The binder in this story covers a mostly helical patch on a bacterial DUF2200 domain-containing protein. Leucine, isoleucine, methionine and phenylalanine share that surface with several charged side chains and a few loops.

The target sequence: MDTVIYWFTGYDKEGLQAQLEKEVDIETFFAEAPQMHPNASKIKGVVCGVRVEEIADPLMQKIRWLDKLVDELAKGKAMEKVLRS

The starting binder, a 116-residue nanobody: QVQLVESGGGLVQPGGRLRLSCAASGFSLYFYDIQWYRQSPGTERELVAAIALDLGHTDYGDSVKGRFTISRDNAKTTVYLEMNSLKPEDTATYYCSARLLFRGYWGRGTQVTVSS

Modelled complex:
Amino acid sequence: MDTVIYWFTGYDKEGLQAQLEKEVDIETFFAEAPQMHPNASKIKGVVCGVRVEEIADPLMQKIRWLDKLVDELAKGKAMEKVLRS
Amino acid sequence: QVQLVESGGGLVQPGGRLRLSCAASGFSLYFYDIQWYRQSPGTERELVAAIALDLGHTDYGDSVKGRFTISRDNAKTTVYLEMNSLKPEDTATYYCSARLLFRGYWGRGTQVTVSS
């Protein structure tokens, strides 16, 4: 899971840990992300009954993008396929 | 102070109905996925119902489909579980859970007892 977060947001271990310890709100978490991955827009599919590429709200889309990646990893998808290239 | 609080549990006869409520104190539920779980002593916790608050998508455990309905108020501050046609096997402690990415909260639970 942490590898997915590093890929998706550009946080490293220390940066992620700092944000979690500060308990920043979810909007701040993504706003302060060092580098949202440019291939995040290649994340497609359904999670929680919603097709993530069709979500209009940018903040909600980032949330569901990350949820989708974590769901794929939990279902056994290979890391190199979870991390869109 | 951040809390999830369940209410509405109690003792009811078979075939009866109850309405459970789950409300947040100290934070907004707007982006959260909300689940109801239940657990009887000696068993594993069982998913009962789930709702994605932003989108309204719902899901149910097989044993409660058609009998239970999860819903939310318009302000998305309270989640409800309407329980109809209650059976003795529905007797359990019911827990509300709120999840957003790597954050999660659990309520303390509310007891539902369906006496035969």

Numbering runs sequentially along each chain and follows no antibody scheme. All structures and binding outcomes here are model predictions, so experiments might tell a different story. Each design makes one replacement in the template, meaning the best binder so far.

## Design 1: L101N

Predicted binding improves with L101N, in the binder's CDR3 loop. The starting nanobody has no reliable placement on the target. Now Asn101 rests against the target's Ile63 and Leu66 and hydrogen-bonds to Asp67 and the Ile63 backbone, which plausibly anchors the loop. This becomes the template.

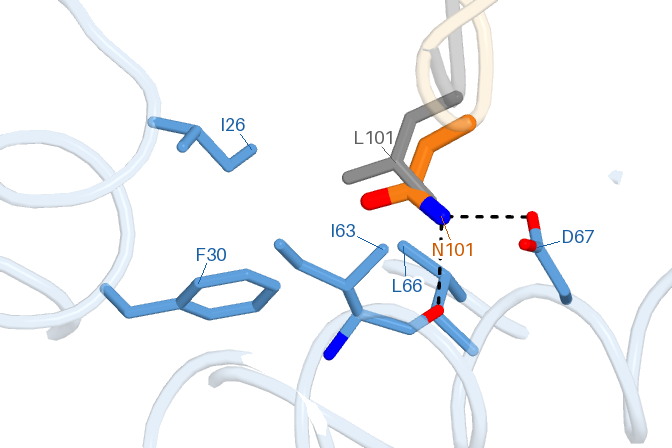
L101N, with the old side chain in gray, the new one in orange, and target residues including Ile63, Leu66 and Asp67 in blue. Dashes in these pictures mark polar contacts in a single prediction; some don't hold up in repeat predictions, and the text doesn't count them.

## Design 2: D33E

Versus the template, D33E in CDR1 is predicted to bind far worse. Asp33 forms a salt bridge with the target's Arg64, while sitting near the like-charged Asp67. Glutamate keeps the charge but reaches farther, and the model no longer docks the binder convincingly.

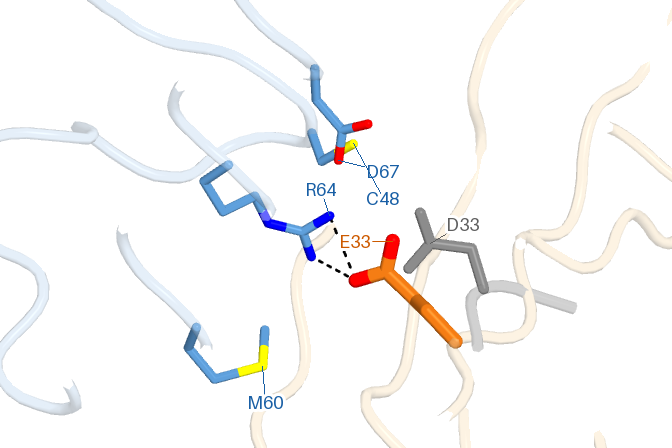
D33E beside target residues Cys48, Arg64 and Asp67.

## Design 3: D33S

With D33S, the modelled complex seems far more loosely bound, and its arrangement is uncertain. Serine removes the repulsion from the target's Asp67, but gives up the bridge to Arg64 and may be too small to offer packing in return.

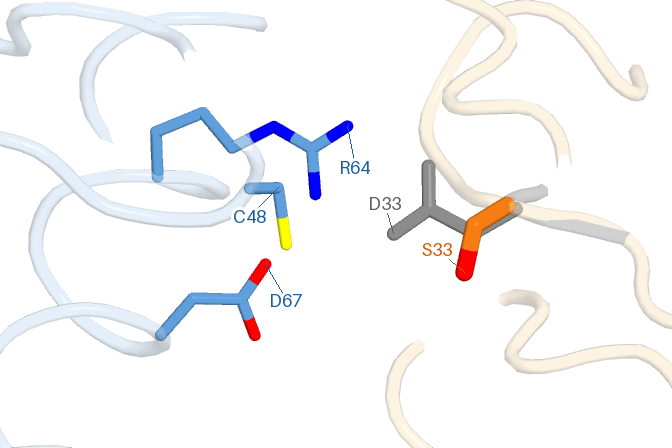
D33S laid onto the template's pose, near target Arg64 and Asp67.

## Design 4: D54S

For D54S, in CDR2, predicted binding deteriorates sharply. Asp54 lies against the target's Val50 and Met60 and pairs with Arg64. Serine is shorter and uncharged, and no dependable binding mode emerges.

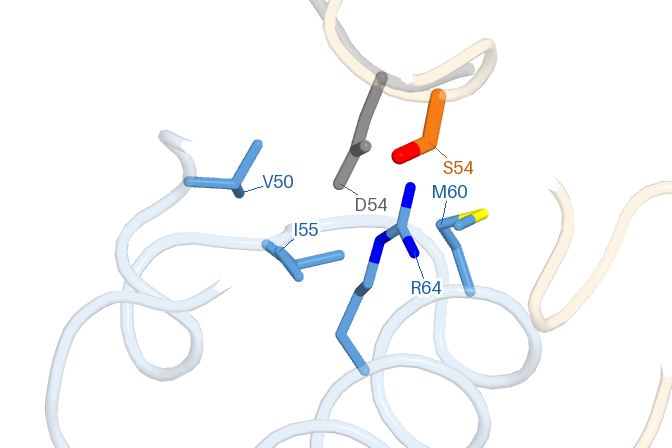
D54S laid onto the template's pose, near target Val50, Met60 and Arg64.

## Design 5: F31Y

Predicted binding roughly holds with F31Y, in CDR1. Phe31 contacts the target's Ile26, Leu59 and Ile63. Tyrosine keeps the last two and trades Ile26 for Met60, apparently an even exchange. The template keeps phenylalanine.

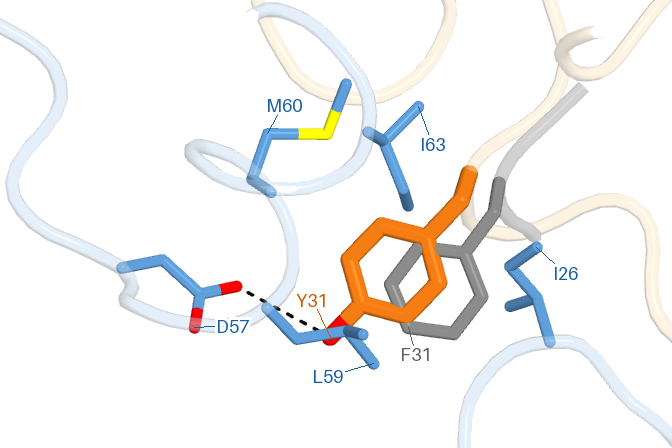
F31Y among target residues Ile26, Leu59, Met60 and Ile63.

## Design 6: D54E

Compared with the template, D54E is expected to bind far worse, with no trustworthy placement. Glutamate could in principle still pair with the target's Arg64, so charge alone seems insufficient here. Aspartate's shape probably matters too.

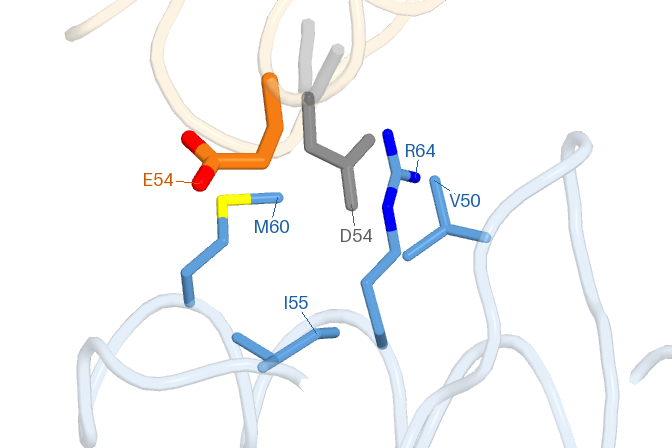
D54E laid onto the template's pose, beside target Val50, Met60 and Arg64.

## Design 7: R103I

With R103I, in CDR3, the computed complex looks much looser. Arg103 hydrogen-bonds to the backbone of the target's Val24. Isoleucine's side chain cannot donate such a bond, and the binder's position becomes uncertain.

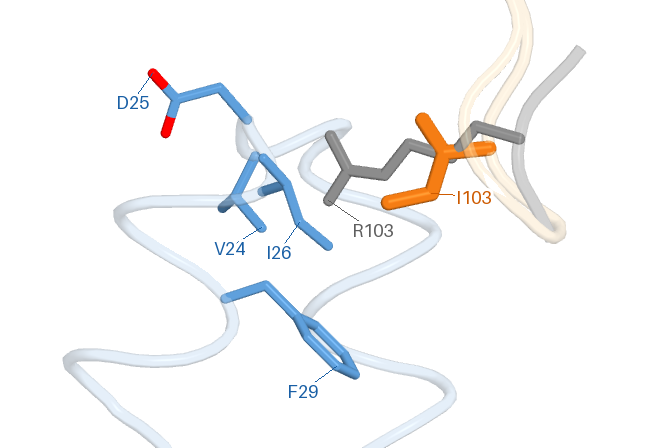
R103I near target residues Val24, Asp25 and Ile26.

## Design 8: A52L

Next is A52L, in CDR2, and predicted binding falls steeply. Ala52 only grazes the target's Cys48 and Arg64. Leucine yields no convincing complex, suggesting that there is little room for a larger side chain.

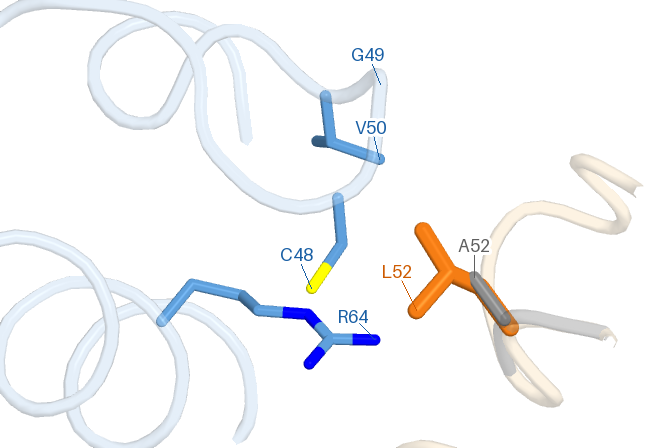
A52L laid onto the template's pose, near target Cys48 and Arg64.

## Design 9: R103T

Predicted binding worsens greatly with R103T, and the docking is again unreliable. Threonine can donate a hydrogen bond, but is probably too short to reach the target's Val24 backbone as arginine does.

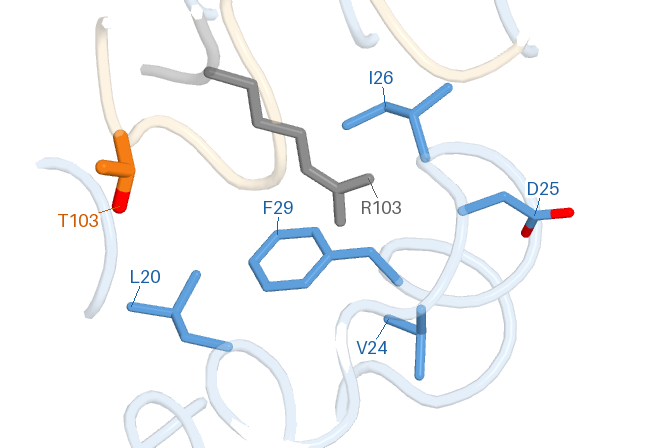
R103T beside target residues Val24, Asp25 and Phe29.

## Design 10: F31W

Versus the template, F31W binds better in the model. Tryptophan keeps phenylalanine's contacts with the target's Ile26, Leu59 and Ile63 and adds Met60. Its double ring appears to span a hydrophobic patch that phenylalanine and tyrosine each cover only in part. Trp31 is carried forward.

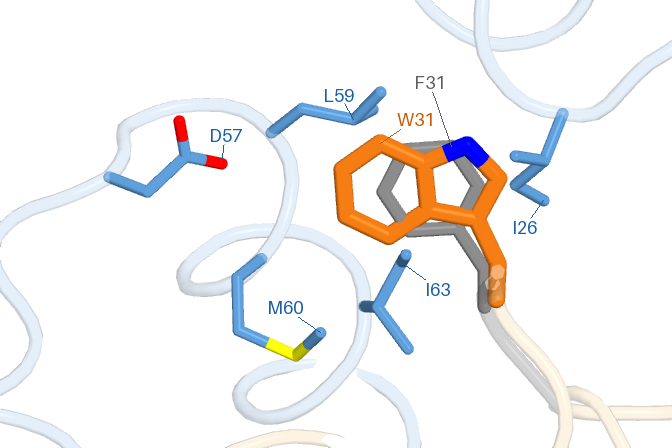
F31W among target residues Ile26, Leu59, Met60 and Ile63.

## Design 11: N101L

With N101L, which restores the original residue, the modelled complex seems far more loosely bound. Leucine touches the target's Ile26, Phe30, Ile63 and Leu66, but asparagine's hydrogen bonds are gone. Elsewhere, the binder's Leu53, Asp54 and Phe102 lose contact with Met60, Val50 and Leu66, respectively. Extra greasy contact apparently cannot replace the polar anchor.

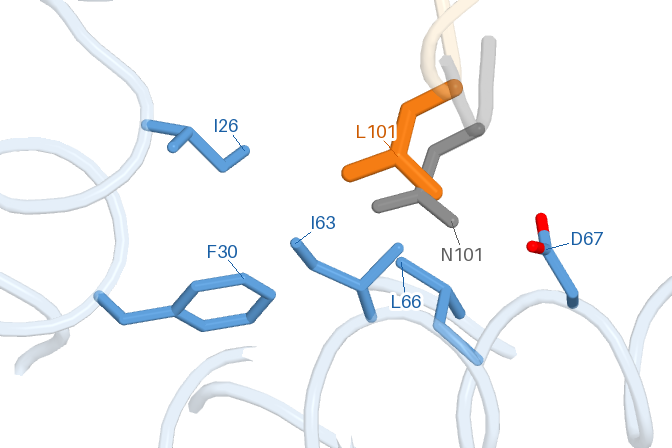
N101L with target residues Ile26, Phe30, Ile63, Leu66 and Asp67.

## Design 12: R103Y

For R103Y, predicted binding deteriorates severely, leaving no clear binding mode. Tyrosine is large and can hydrogen-bond, yet its rigid, neutral ring seems a poor substitute for flexible, positive arginine beside the target's Val24.

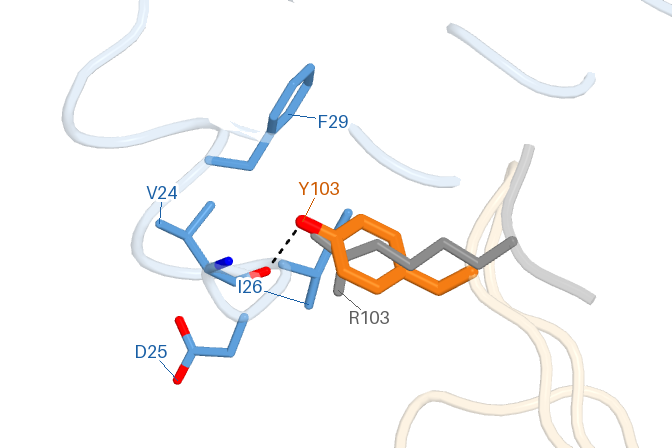
R103Y near target residues Val24, Asp25 and Ile26.

## Design 13: D33I

Predicted binding improves greatly with D33I. Ile33 gives up the salt bridge and instead packs against the target's Cys48 and Arg64. It also removes a negative charge near Asp67. Serine did that too, so the added nonpolar bulk is probably important.

The surroundings adjust. The binder's Trp31 gains contact with Glu27 and a backbone hydrogen bond to Arg64, and its His57 meets Val50. Meanwhile its Leu53 leaves Met60, and its Asp54 loses both Val50 and the bridge to Arg64. Ile33 joins the template.

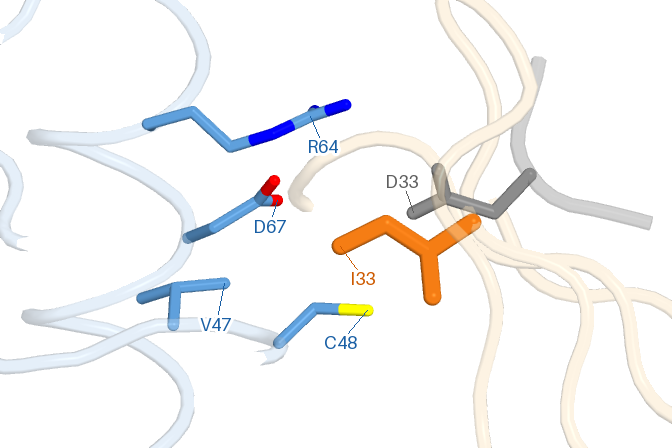
D33I beside target residues Val47, Cys48, Arg64 and Asp67.

## Design 14: L100K

Against the template, L100K in CDR3 is predicted to bind far worse. Leu100 sits on the target's Ile26 and Ile63. Lysine would bring a charge onto that oily surface, a likely reason the model finds no reliable fit.

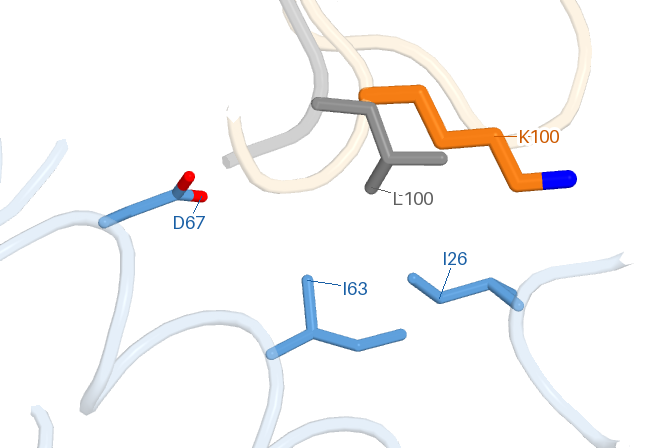
L100K laid onto the template's pose, near target Ile26 and Ile63.

## Design 15: D54N

With D54N, the computed complex seems much more loosely bound. Asp54 rests on the target's Met60, whereas Asn54 merely brushes Asp25 as the binder shifts. The binder's Trp31 loses Glu27, and its Arg99 loses a hydrogen bond to the Asp67 backbone and a salt bridge to Asp71. This template already lacks the bridge from Asp54 to Arg64, so the contacts do not explain the sensitivity.

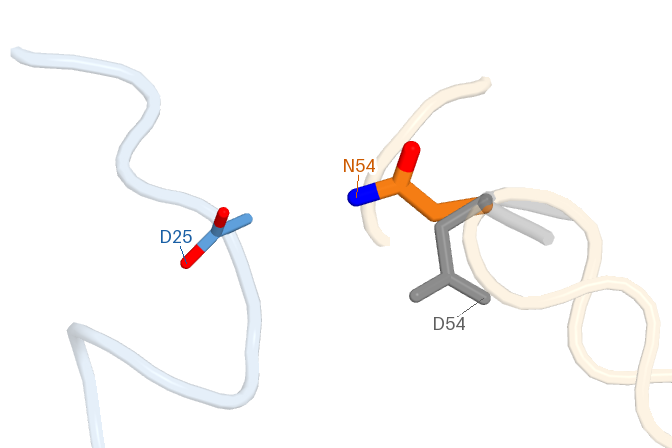
D54N near target Asp25, with the old binder laid onto the new pose.

## Design 16: L100F

Turning to L100F, predicted binding drops sharply. Phenylalanine touches the target's Ile26 and Ile63 just as leucine does, but the binder's Trp31 and Arg99 stop packing against Glu27 and Asp67, respectively. The bulkier ring may nudge its neighbours out of place.

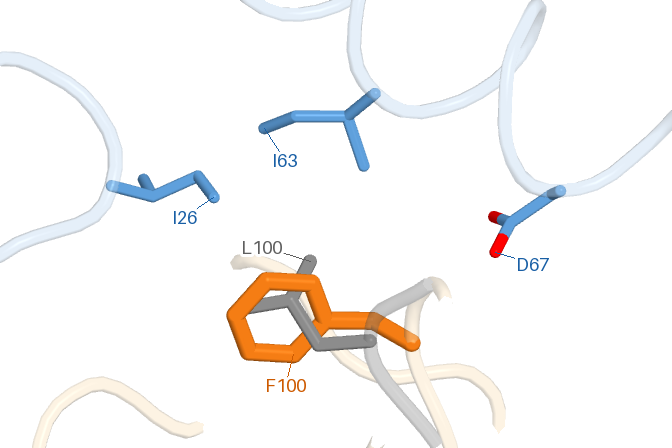
L100F with target residues Ile26, Ile63 and Asp67.

## Design 17: T58S

Predicted binding worsens with T58S, in CDR2. Thr58 skims the target's Cys48 and Gly49, while serine makes no lasting contact. Packing also lapses between the binder's Arg99 and Asp67, and between its Asn101 and Ile63. Threonine's methyl group may help shape the binder, though the contacts leave the cause unclear.

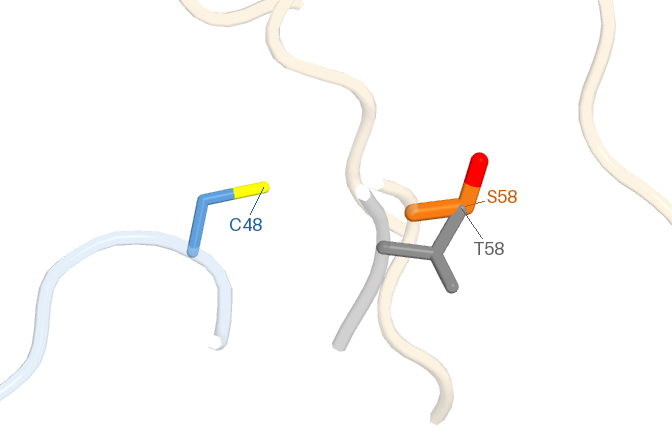
T58S near target residue Cys48.

## Design 18: N101L

Versus the template, which now carries Ile33, N101L is predicted to bind worse. Leucine keeps the target's Ile63 and Leu66 and adds Ile26, Phe29 and Phe30. However, the hydrogen bonds to Ile63 and Asp67 disappear, and the binder's Trp31 loses Glu27. Once more, directed polar bonds seem worth more here than broader packing.

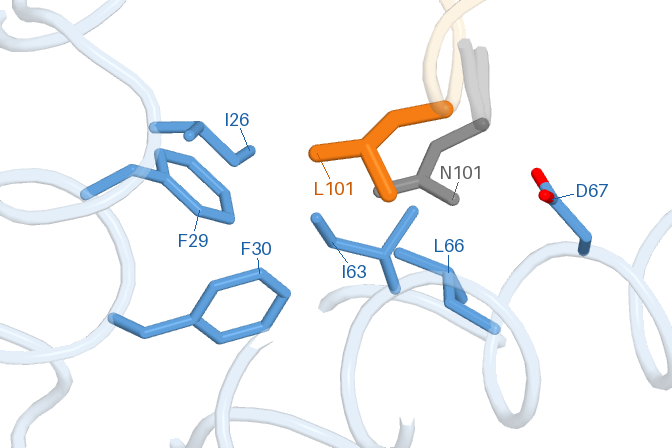
N101L among target residues Ile26, Phe29, Phe30, Ile63, Leu66 and Asp67.

## What this target wants

The best binder is design 13, which combines F31W+D33I+N101 substitutions as F31W+D33I+L101N. It is predicted to bind far better than the starting nanobody, with a confidently modelled interface.

Its sequence: QVQLVESGGGLVQPGGRLRLSCAASGFSLYWYIIQWYRQSPGTERELVAAIALDLGHTDYGDSVKGRFTISRDNAKTTVYLEMNSLKPEDTATYYCSARLNFRGYWGRGTQVTVSS

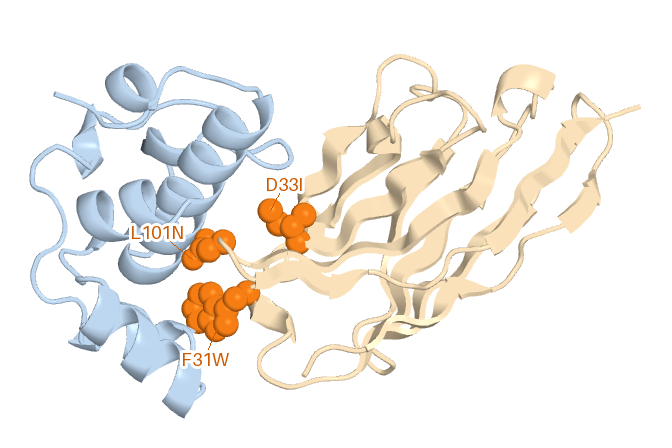
The whole final complex, with the target in pale blue, the binder in pale orange and the side chains changed by F31W+D33I+L101N as orange spheres.

The predictions favor well-fitted hydrophobic side chains over the target's Ile26, Leu59, Met60 and Ile63: a broad tryptophan at binder position 31, and leucine at 100 in preference to lysine or phenylalanine. At position 33, nonpolar isoleucine against the target's Cys48 and Arg64 does better than either acid or serine. The binder's Phe102 covers Met1, Ile5, Leu20, Phe29 and Leu66, though no replacement tests it.

They also favor specific polar partners in CDR3. Asn101 bonds to the target's Asp67 and Ile63 backbone, Arg103 reaches the Val24 backbone, and the untested Arg99 pairs with Asp67 and Asp71.

The changes to avoid, according to the model, are leucine at 101 and isoleucine, threonine or tyrosine at 103. CDR2 deserves similar caution: it fares best with small Ala52, Asp54 and Thr58, and at the last two positions even close chemical relatives weaken predicted binding.